# Side-chain swaps in a minibinder against a Holliday junction resolvase

The starting design is an 84-residue minibinder that lays one strand and one helix against a Holliday junction resolvase from Lacticaseibacillus.

Target sequence: MTQYAQRAFTGEPLEGPIDFRLKIYRPIQKAGSKALKAKKVSGEILPTVKPDLDNVYKAVSDALTGIVYVDDNQVTDLLVIKRYSDNPRVEVEIKGLE

Starting binder: DDNYFKLIFSWDSNGKPILQITVFDKNGEPIAEQKARFKIKPLDDMSDEDRAELSALIREFVLAVKEGKPPFYWNKNGELVLIQ

Backbone model:
């Protein structure tokens, strides 16, 4: 780990405003027509199934409280989205705004 | 101050979950990366207990990275193992 990485992970949580981005990429179901699957890949069809976005956000935000930032009230910019993808994953991006 | 990080939950080719953290500088260049395998249930059917368990796993991983401990992963028996 370099000294610049250590600044991002000092012993002190961030105290200023935070941009918190959470993107949930759901797997595309095997069932369905080729045309339907293509619409899911392109984002023309969006997932309306579990998980609920607030549950995932709560799990992640609680985990980071007191480590990365002091309190989740510091989150001034929040993006939480759910999409289909052929590369299923969850991405969380945390950035100090000051 | 301009540095940021990404936390990624993904699944390998066998469907086993991977937790990854990458720290970036202000130019978007990766300056640190650590990975851990861990045992979690699928996200789409999480009880309150499952959510608390996920939160605890993420917290342990992030805290280990912050404290400069060696990266680790969960083996097939659910045990923490250092990544070399």
């Amino acid at each position: 780990m370099t000294q610049y990485a250590q600044r991002a992970f000092t012993g002190e949580p961030l105290e200023g405003p935070i941009d918190f981005r959470l993107k949930i990429y759901r797997p595309i179901q095997k069932a369905g027509s080729k045309a339907l699957k293509a619409k899911k890949v392109s984002g023309e069809i969006l997932p309306t199934v579990k998980p609920d976005l607030d549950n995932v956000y709560k799990a992640v935000s609680d985990a980071l409280t007191g480590i990365v930032y002091v309190d989740d009230n510091q989150v001034t910019d929040l993006l939480v989205i759910k999409r289909y993808s052929d590369n299923p994953r969850v991405e969380v991006e945390i950035k100090g705004l000051e | 101050d301009d540095n940021y990080f990404k936390l990624i939950f993904s699944w390998d080719s066998n469907g086993k979950p991977i937790l990854q953290i990458t720290v970036f500088d202000k130019n978007g260049e990766p300056i640190a990366e650590q990975k851990a395998r861990f045992k979690i249930k699928p996200l789409d059917d999480m009880s309150d207990e499952d959510r608390a368990e996920l939160s605890a796993l993420i917290r342990e991983f992030v805290l280990a990275v912050k404290e400069g401990k060696p990266p680790f992963y969960w083996n097939k028996n659910g045990e923490l193992v250092l990544i070399q």

All structures and binding effects here are computed, not measured.

The binder's first strand pairs with the backbone of target V90, V92 and I94. Its helix covers target A59, A63, L64 and I67, and a loop reaches target P51. Each trial modifies the baseline, meaning the best design so far. Residues belong to the binder unless marked as the target's.

## Trial 1: F to I at position 9

On the first strand, F9 touches target V60 and V90. Relative to the baseline, the swap raises predicted affinity and is kept. I9 retains its backbone hydrogen bond and packing with target V90, so the site may not need an aromatic ring.

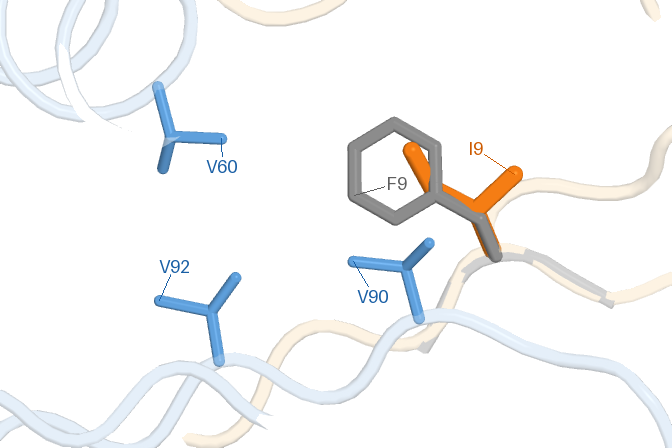
F (gray) to I (orange) at position 9, with target V60, V90 and V92 (blue). Dashes in these pictures mark polar contacts in a single prediction; the text goes by what most predictions agree on, which may be fewer bonds.

## Trial 2: L to F at position 7, I to K at position 58

Strand residue L7 rests on target V92, and helix residue I58 on target A63. One would expect this variant to bind far more weakly than the baseline. It cannot be placed reliably; added bulk, a buried charge or both may be responsible.

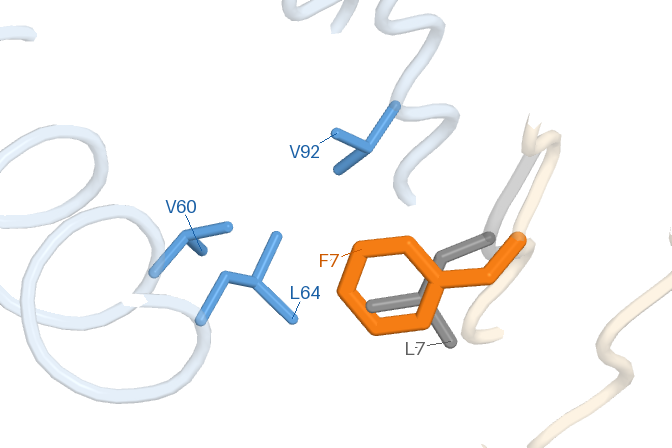
L to F at position 7, with target V60, L64 and V92.

## Trial 3: Y to E at position 4, K to Q at position 6, K to L at position 35

Y4 lies against target E93 and K95, K6 forms a salt bridge with target E91, and K35 has no stable partner. In this model, the swaps appear to leave the binder worse at binding. E4 and Q6 only graze the target, suggesting that the lost packing or charge pairing matters.

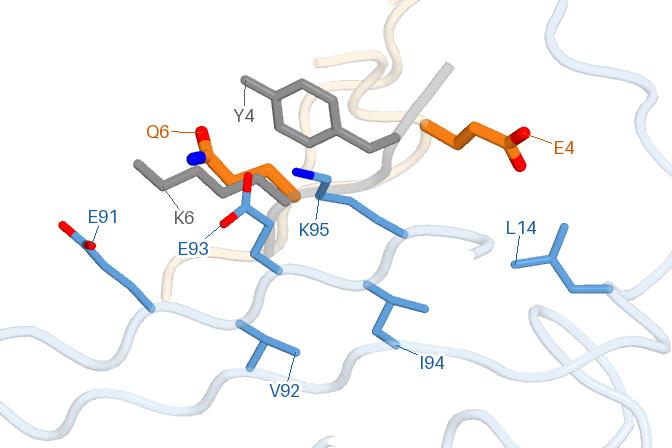
Y to E at position 4 and K to Q at position 6, with target E91, E93 and K95.

## Trial 4: D to E at position 12, L to F at position 43, P to S at position 71

Among these loop residues, L43 touches target P51, P71 touches target Y4, and D12 makes no lasting contact. Introducing the swaps raises computed affinity, and all three carry forward. F43 nestles among target I24 to P27, P51 and P88 to V90, while E12 and S71 sit free. The ring's broad packing is a plausible cause, though not tested alone.

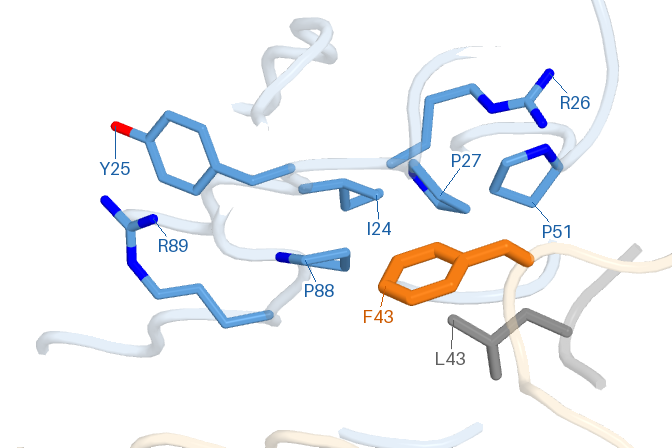
L to F at position 43, with target I24, R26, P27, P51 and P88.

## Trial 5: F to L at position 43, S to K at position 55, L to Q at position 63

F43 fills its new niche; on the helix, S55 hydrogen-bonds to the backbone of target A59 and A63, and L63 meets target I67. Should these swaps be adopted, the target is predicted to be held far more weakly. The binder shifts, L43 reaches only target P51, K55 trades hydrogen bonds for packing on target D62 and A63, and Q63 disengages. Any of these could contribute.

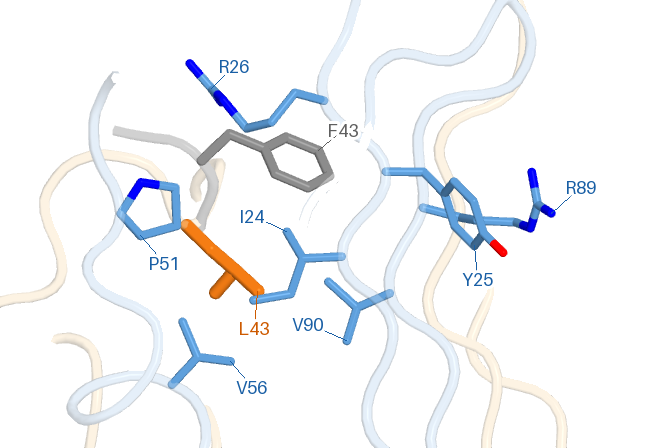
F to L at position 43, with target I24, R26 and P51.

## Trial 6: F to Y at position 5, D to H at position 25, V to T at position 62

Strand residue F5 sits among target F9, L64, V68 and I94, helix residue V62 touches target L64, and D25 is unengaged. The variant binds far worse in the model. Y5 stops packing against target L64 and I94, T62 adds target I67, and H25 stays free. New hydroxyls probably suit this hydrophobic patch poorly.

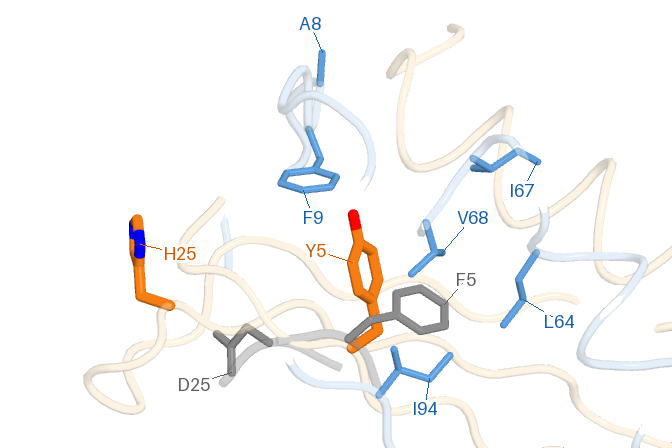
F to Y at position 5 and D to H at position 25, with target F9, L64, V68 and I94.

## Trial 7: D to E at position 2, V to D at position 62

D2 brushes target A8, while V62 rests on target L64. Against the baseline, the pair sharply lowers predicted affinity. The binder moves, E2 finds no partner, and D62 lands on target I67. The likely cost is burying a carboxylate among nonpolar side chains.

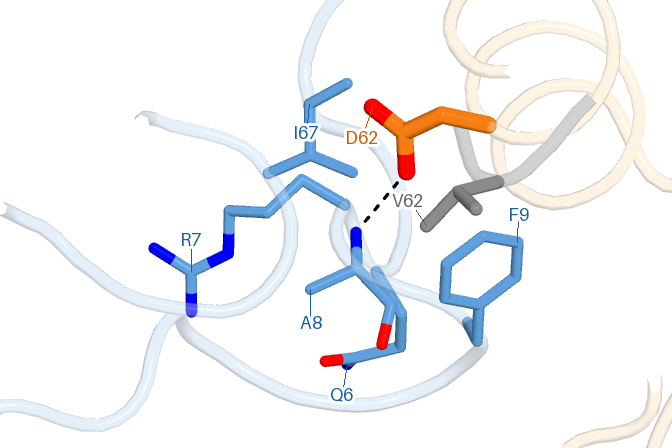
V to D at position 62, with target F9 and I67 and the old binder overlaid on the new pose.

## Trial 8: D to I at position 1, W to Y at position 11, F to K at position 43

D1 is free, W11 skims target P88 to V90, and F43 occupies the niche around target P27. One would expect weaker binding from this variant. I1 gains target L14 and V68, and Y11 meets target P88, but these apparently fail to compensate for K43 leaving the niche.

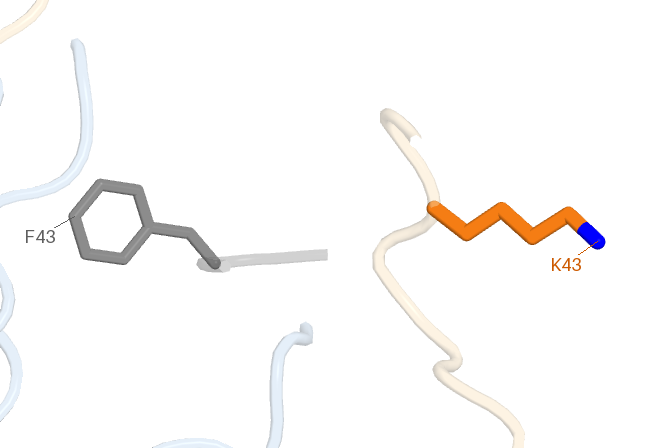
F to K at position 43, with the old binder overlaid on the new pose and no target residue near enough to draw.

## Trial 9: N to S at position 3, L to V at position 54, R to L at position 59

N3 hydrogen-bonds to the backbone of target G96 and E98, and R59 to that of target A63 and T65; L54 grazes target A59. In this model, the swaps appear to leave binding much worse. No dependable pose emerges, though leucine's inability to replace arginine's hydrogen bonds may contribute.

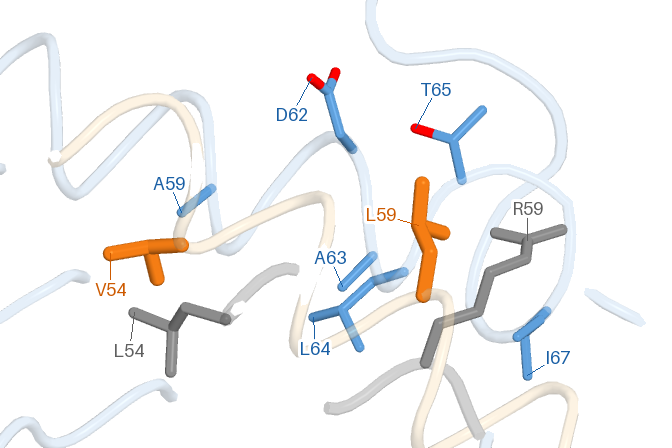
R to L at position 59 and L to V at position 54, overlaid on the earlier pose, with target A59, A63 and T65.

## Trial 10: L to R at position 7, K to M at position 66

L7 contacts target V92, while helix residue K66 touches target F9 and hydrogen-bonds to the backbone of target I67. Introducing both swaps greatly lowers predicted affinity. The binder's placement becomes uncertain, perhaps because arginine brings charge to a nonpolar site or methionine forfeits the hydrogen bond.

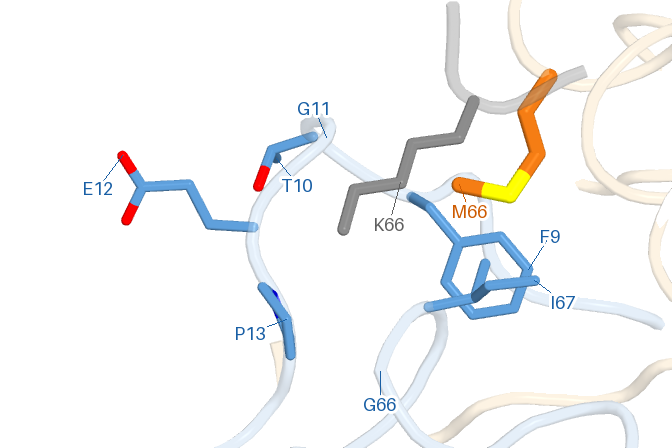
K to M at position 66, with target F9, G11 and I67.

## Trial 11: N to R at position 3, I to T at position 8

N3 pairs with target G96, and I8 lies across target R89 and E91. With these swaps adopted, the target is expected to be held more weakly. R3 turns to target G11 and E12, and T8 keeps only target R89, which may loosen the strand pairing.

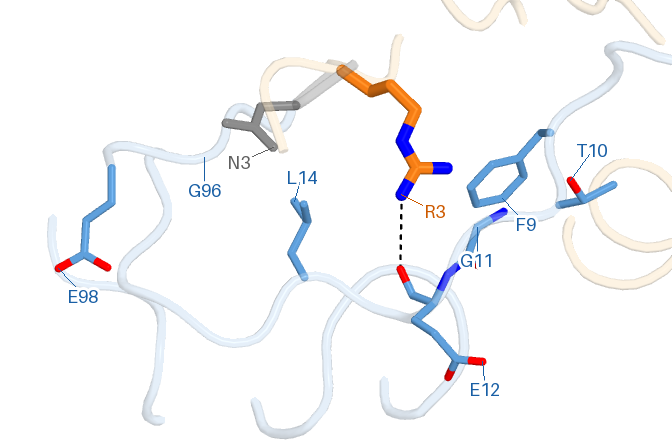
N to R at position 3, with target G11, E12 and G96.

## Trial 12: D to T at position 2, L to R at position 7, L to Y at position 63

D2 lightly touches target A8, L7 pairs with target V92, and L63 covers target I67. The variant is predicted to bind far worse. T2 reaches target K95, Y63 loosens its contact, and R7 forms a salt bridge with target E91. The strand seems to slip to accommodate that charge: K6 now pairs with target V92, and F5 loses its bond to target I94.

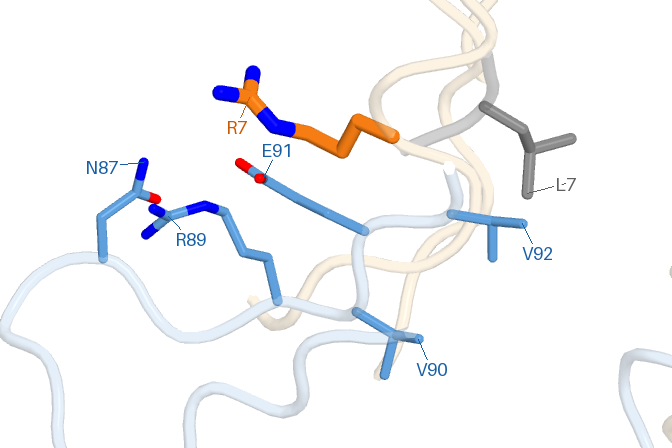
L to R at position 7, with target R89, E91 and V92.

## Trial 13: D to K at position 2, L to M at position 7, I to M at position 9

D2 skims target A8, while L7 and I9 pair with target V92 and V90, respectively. Compared with the baseline, the swaps raise modelled affinity, and all are kept. K2 brushes target L14, M7 preserves leucine's contacts, and M9 restores packing on target V90, absent since trial 4. Methionine's flexible reach may help there.

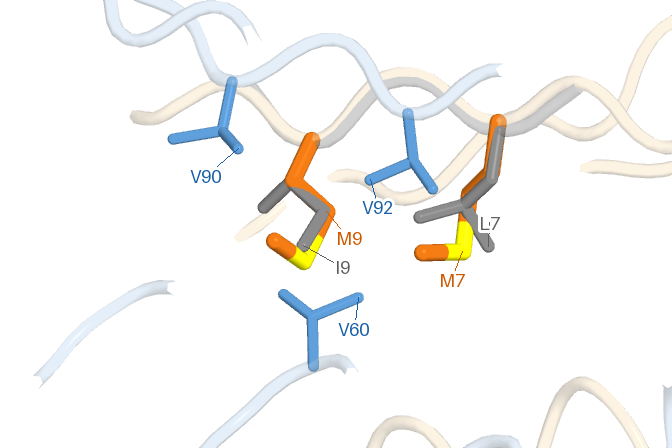
L to M at position 7 and I to M at position 9, with target V60, V90 and V92.

## Trial 14: M to L at position 7, I to Y at position 8, L to Q at position 63

M7 touches target V92, I8 spans target R89 and E91, and L63 meets target I67. One would expect this variant to bind more weakly. Those contacts all persist, and Y8 adds a hydrogen bond to target N87, so the contacts leave the decline unexplained.

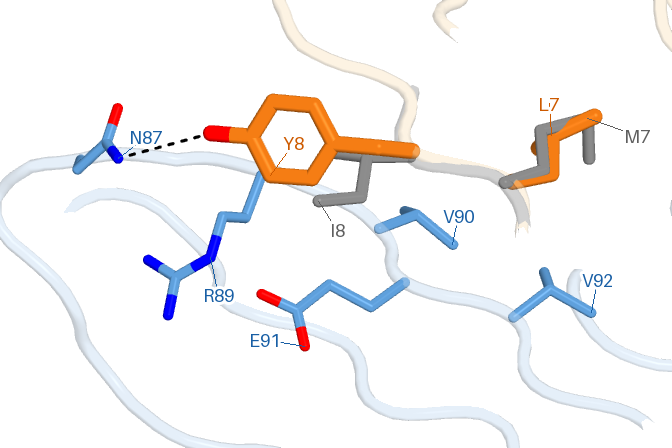
I to Y at position 8 and M to L at position 7, with target N87, R89, E91 and V92.

## Trial 15: R to P at position 37, S to K at position 55, P to A at position 70

Only S55 steadily engages the target, hydrogen-bonding to the backbone of target A59. In this model, the swaps appear to weaken binding. K55 again moves to target D62 and A63, while M46 and R51 lose target N55. Lysine may be too large where the helices meet.

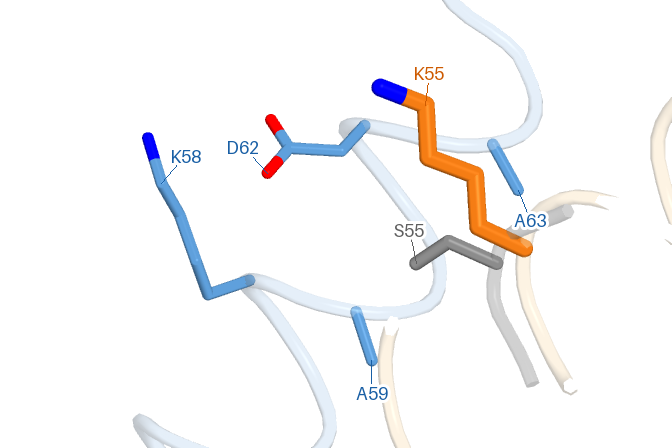
S to K at position 55, with target A59, D62 and A63.

## Trial 16: M to I at position 9, P to A at position 70

M9 lies against target V90, and loop residue P70 has no lasting contact. Introducing the pair lowers predicted affinity. I9 keeps the backbone bond but loses the packing, a likely cause, although the unengaged A70 could act indirectly.

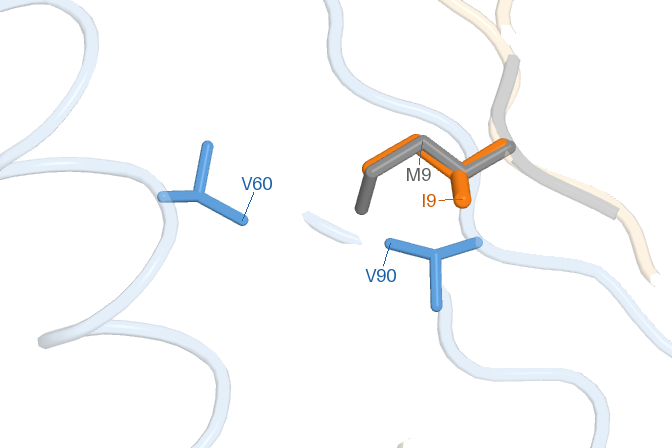
M to I at position 9, with target V60 and V90.

## Trial 17: M to L at position 7, I to V at position 8

M7 rests on target V92, and I8 on target R89 and E91. The variant is computed to bind better, and both swaps are kept. L7 and V8 hold the same partners, while W11 gains a backbone bond to target P88 and packing on target R89. The smaller valine may let the strand settle.

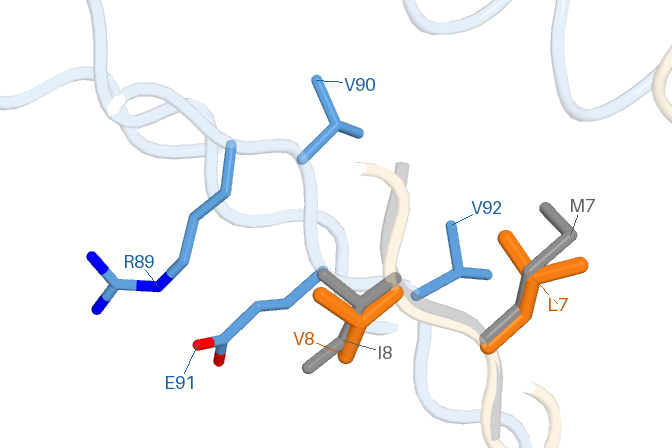
M to L at position 7 and I to V at position 8, with target R89, E91 and V92.

## The final design and what the target favors

Trial 17 gives the best design overall, with a confidently modelled interface and far better predicted binding than the start. It differs from the start by K2, V8, M9, E12, F43 and S71.

Final binder: DKNYFKLVMSWESNGKPILQITVFDKNGEPIAEQKARFKIKPFDDMSDEDRAELSALIREFVLAVKEGKPSFYWNKNGELVLIQ

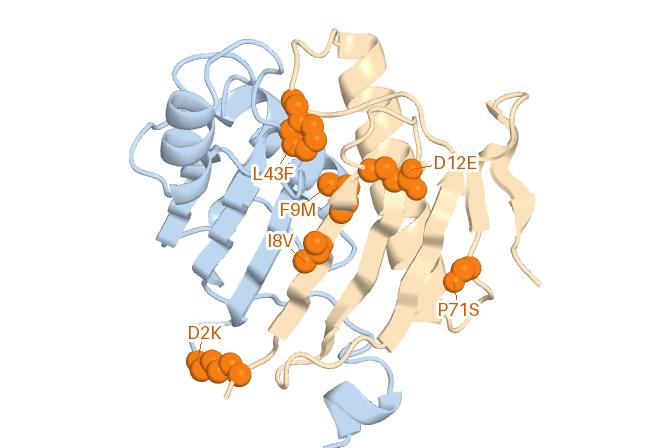
The final complex, with the target pale blue, the binder pale orange and side chains that differ from the start as orange spheres.

Most swaps come in groups, so preferences at single positions remain inferences. The predictions favor a strand paired along target P88 to G96, with N3 and W11 securing its ends. Between them, they favor tyrosine at position 4, phenylalanine at 5, leucine or methionine at 7, a compact valine at 8 and methionine at 9. In the loop, they favor phenylalanine at 43, filling the niche between target P27 and P88.

On the helix, the predictions favor a small serine at 55, nonpolar side chains at 58, 62 and 63, and R59 and K66 as hydrogen-bond donors to the target's backbone. They argue against charged or polar groups at 5, 7, 58 and 62, lysine at 55, and giving up the ring at 43.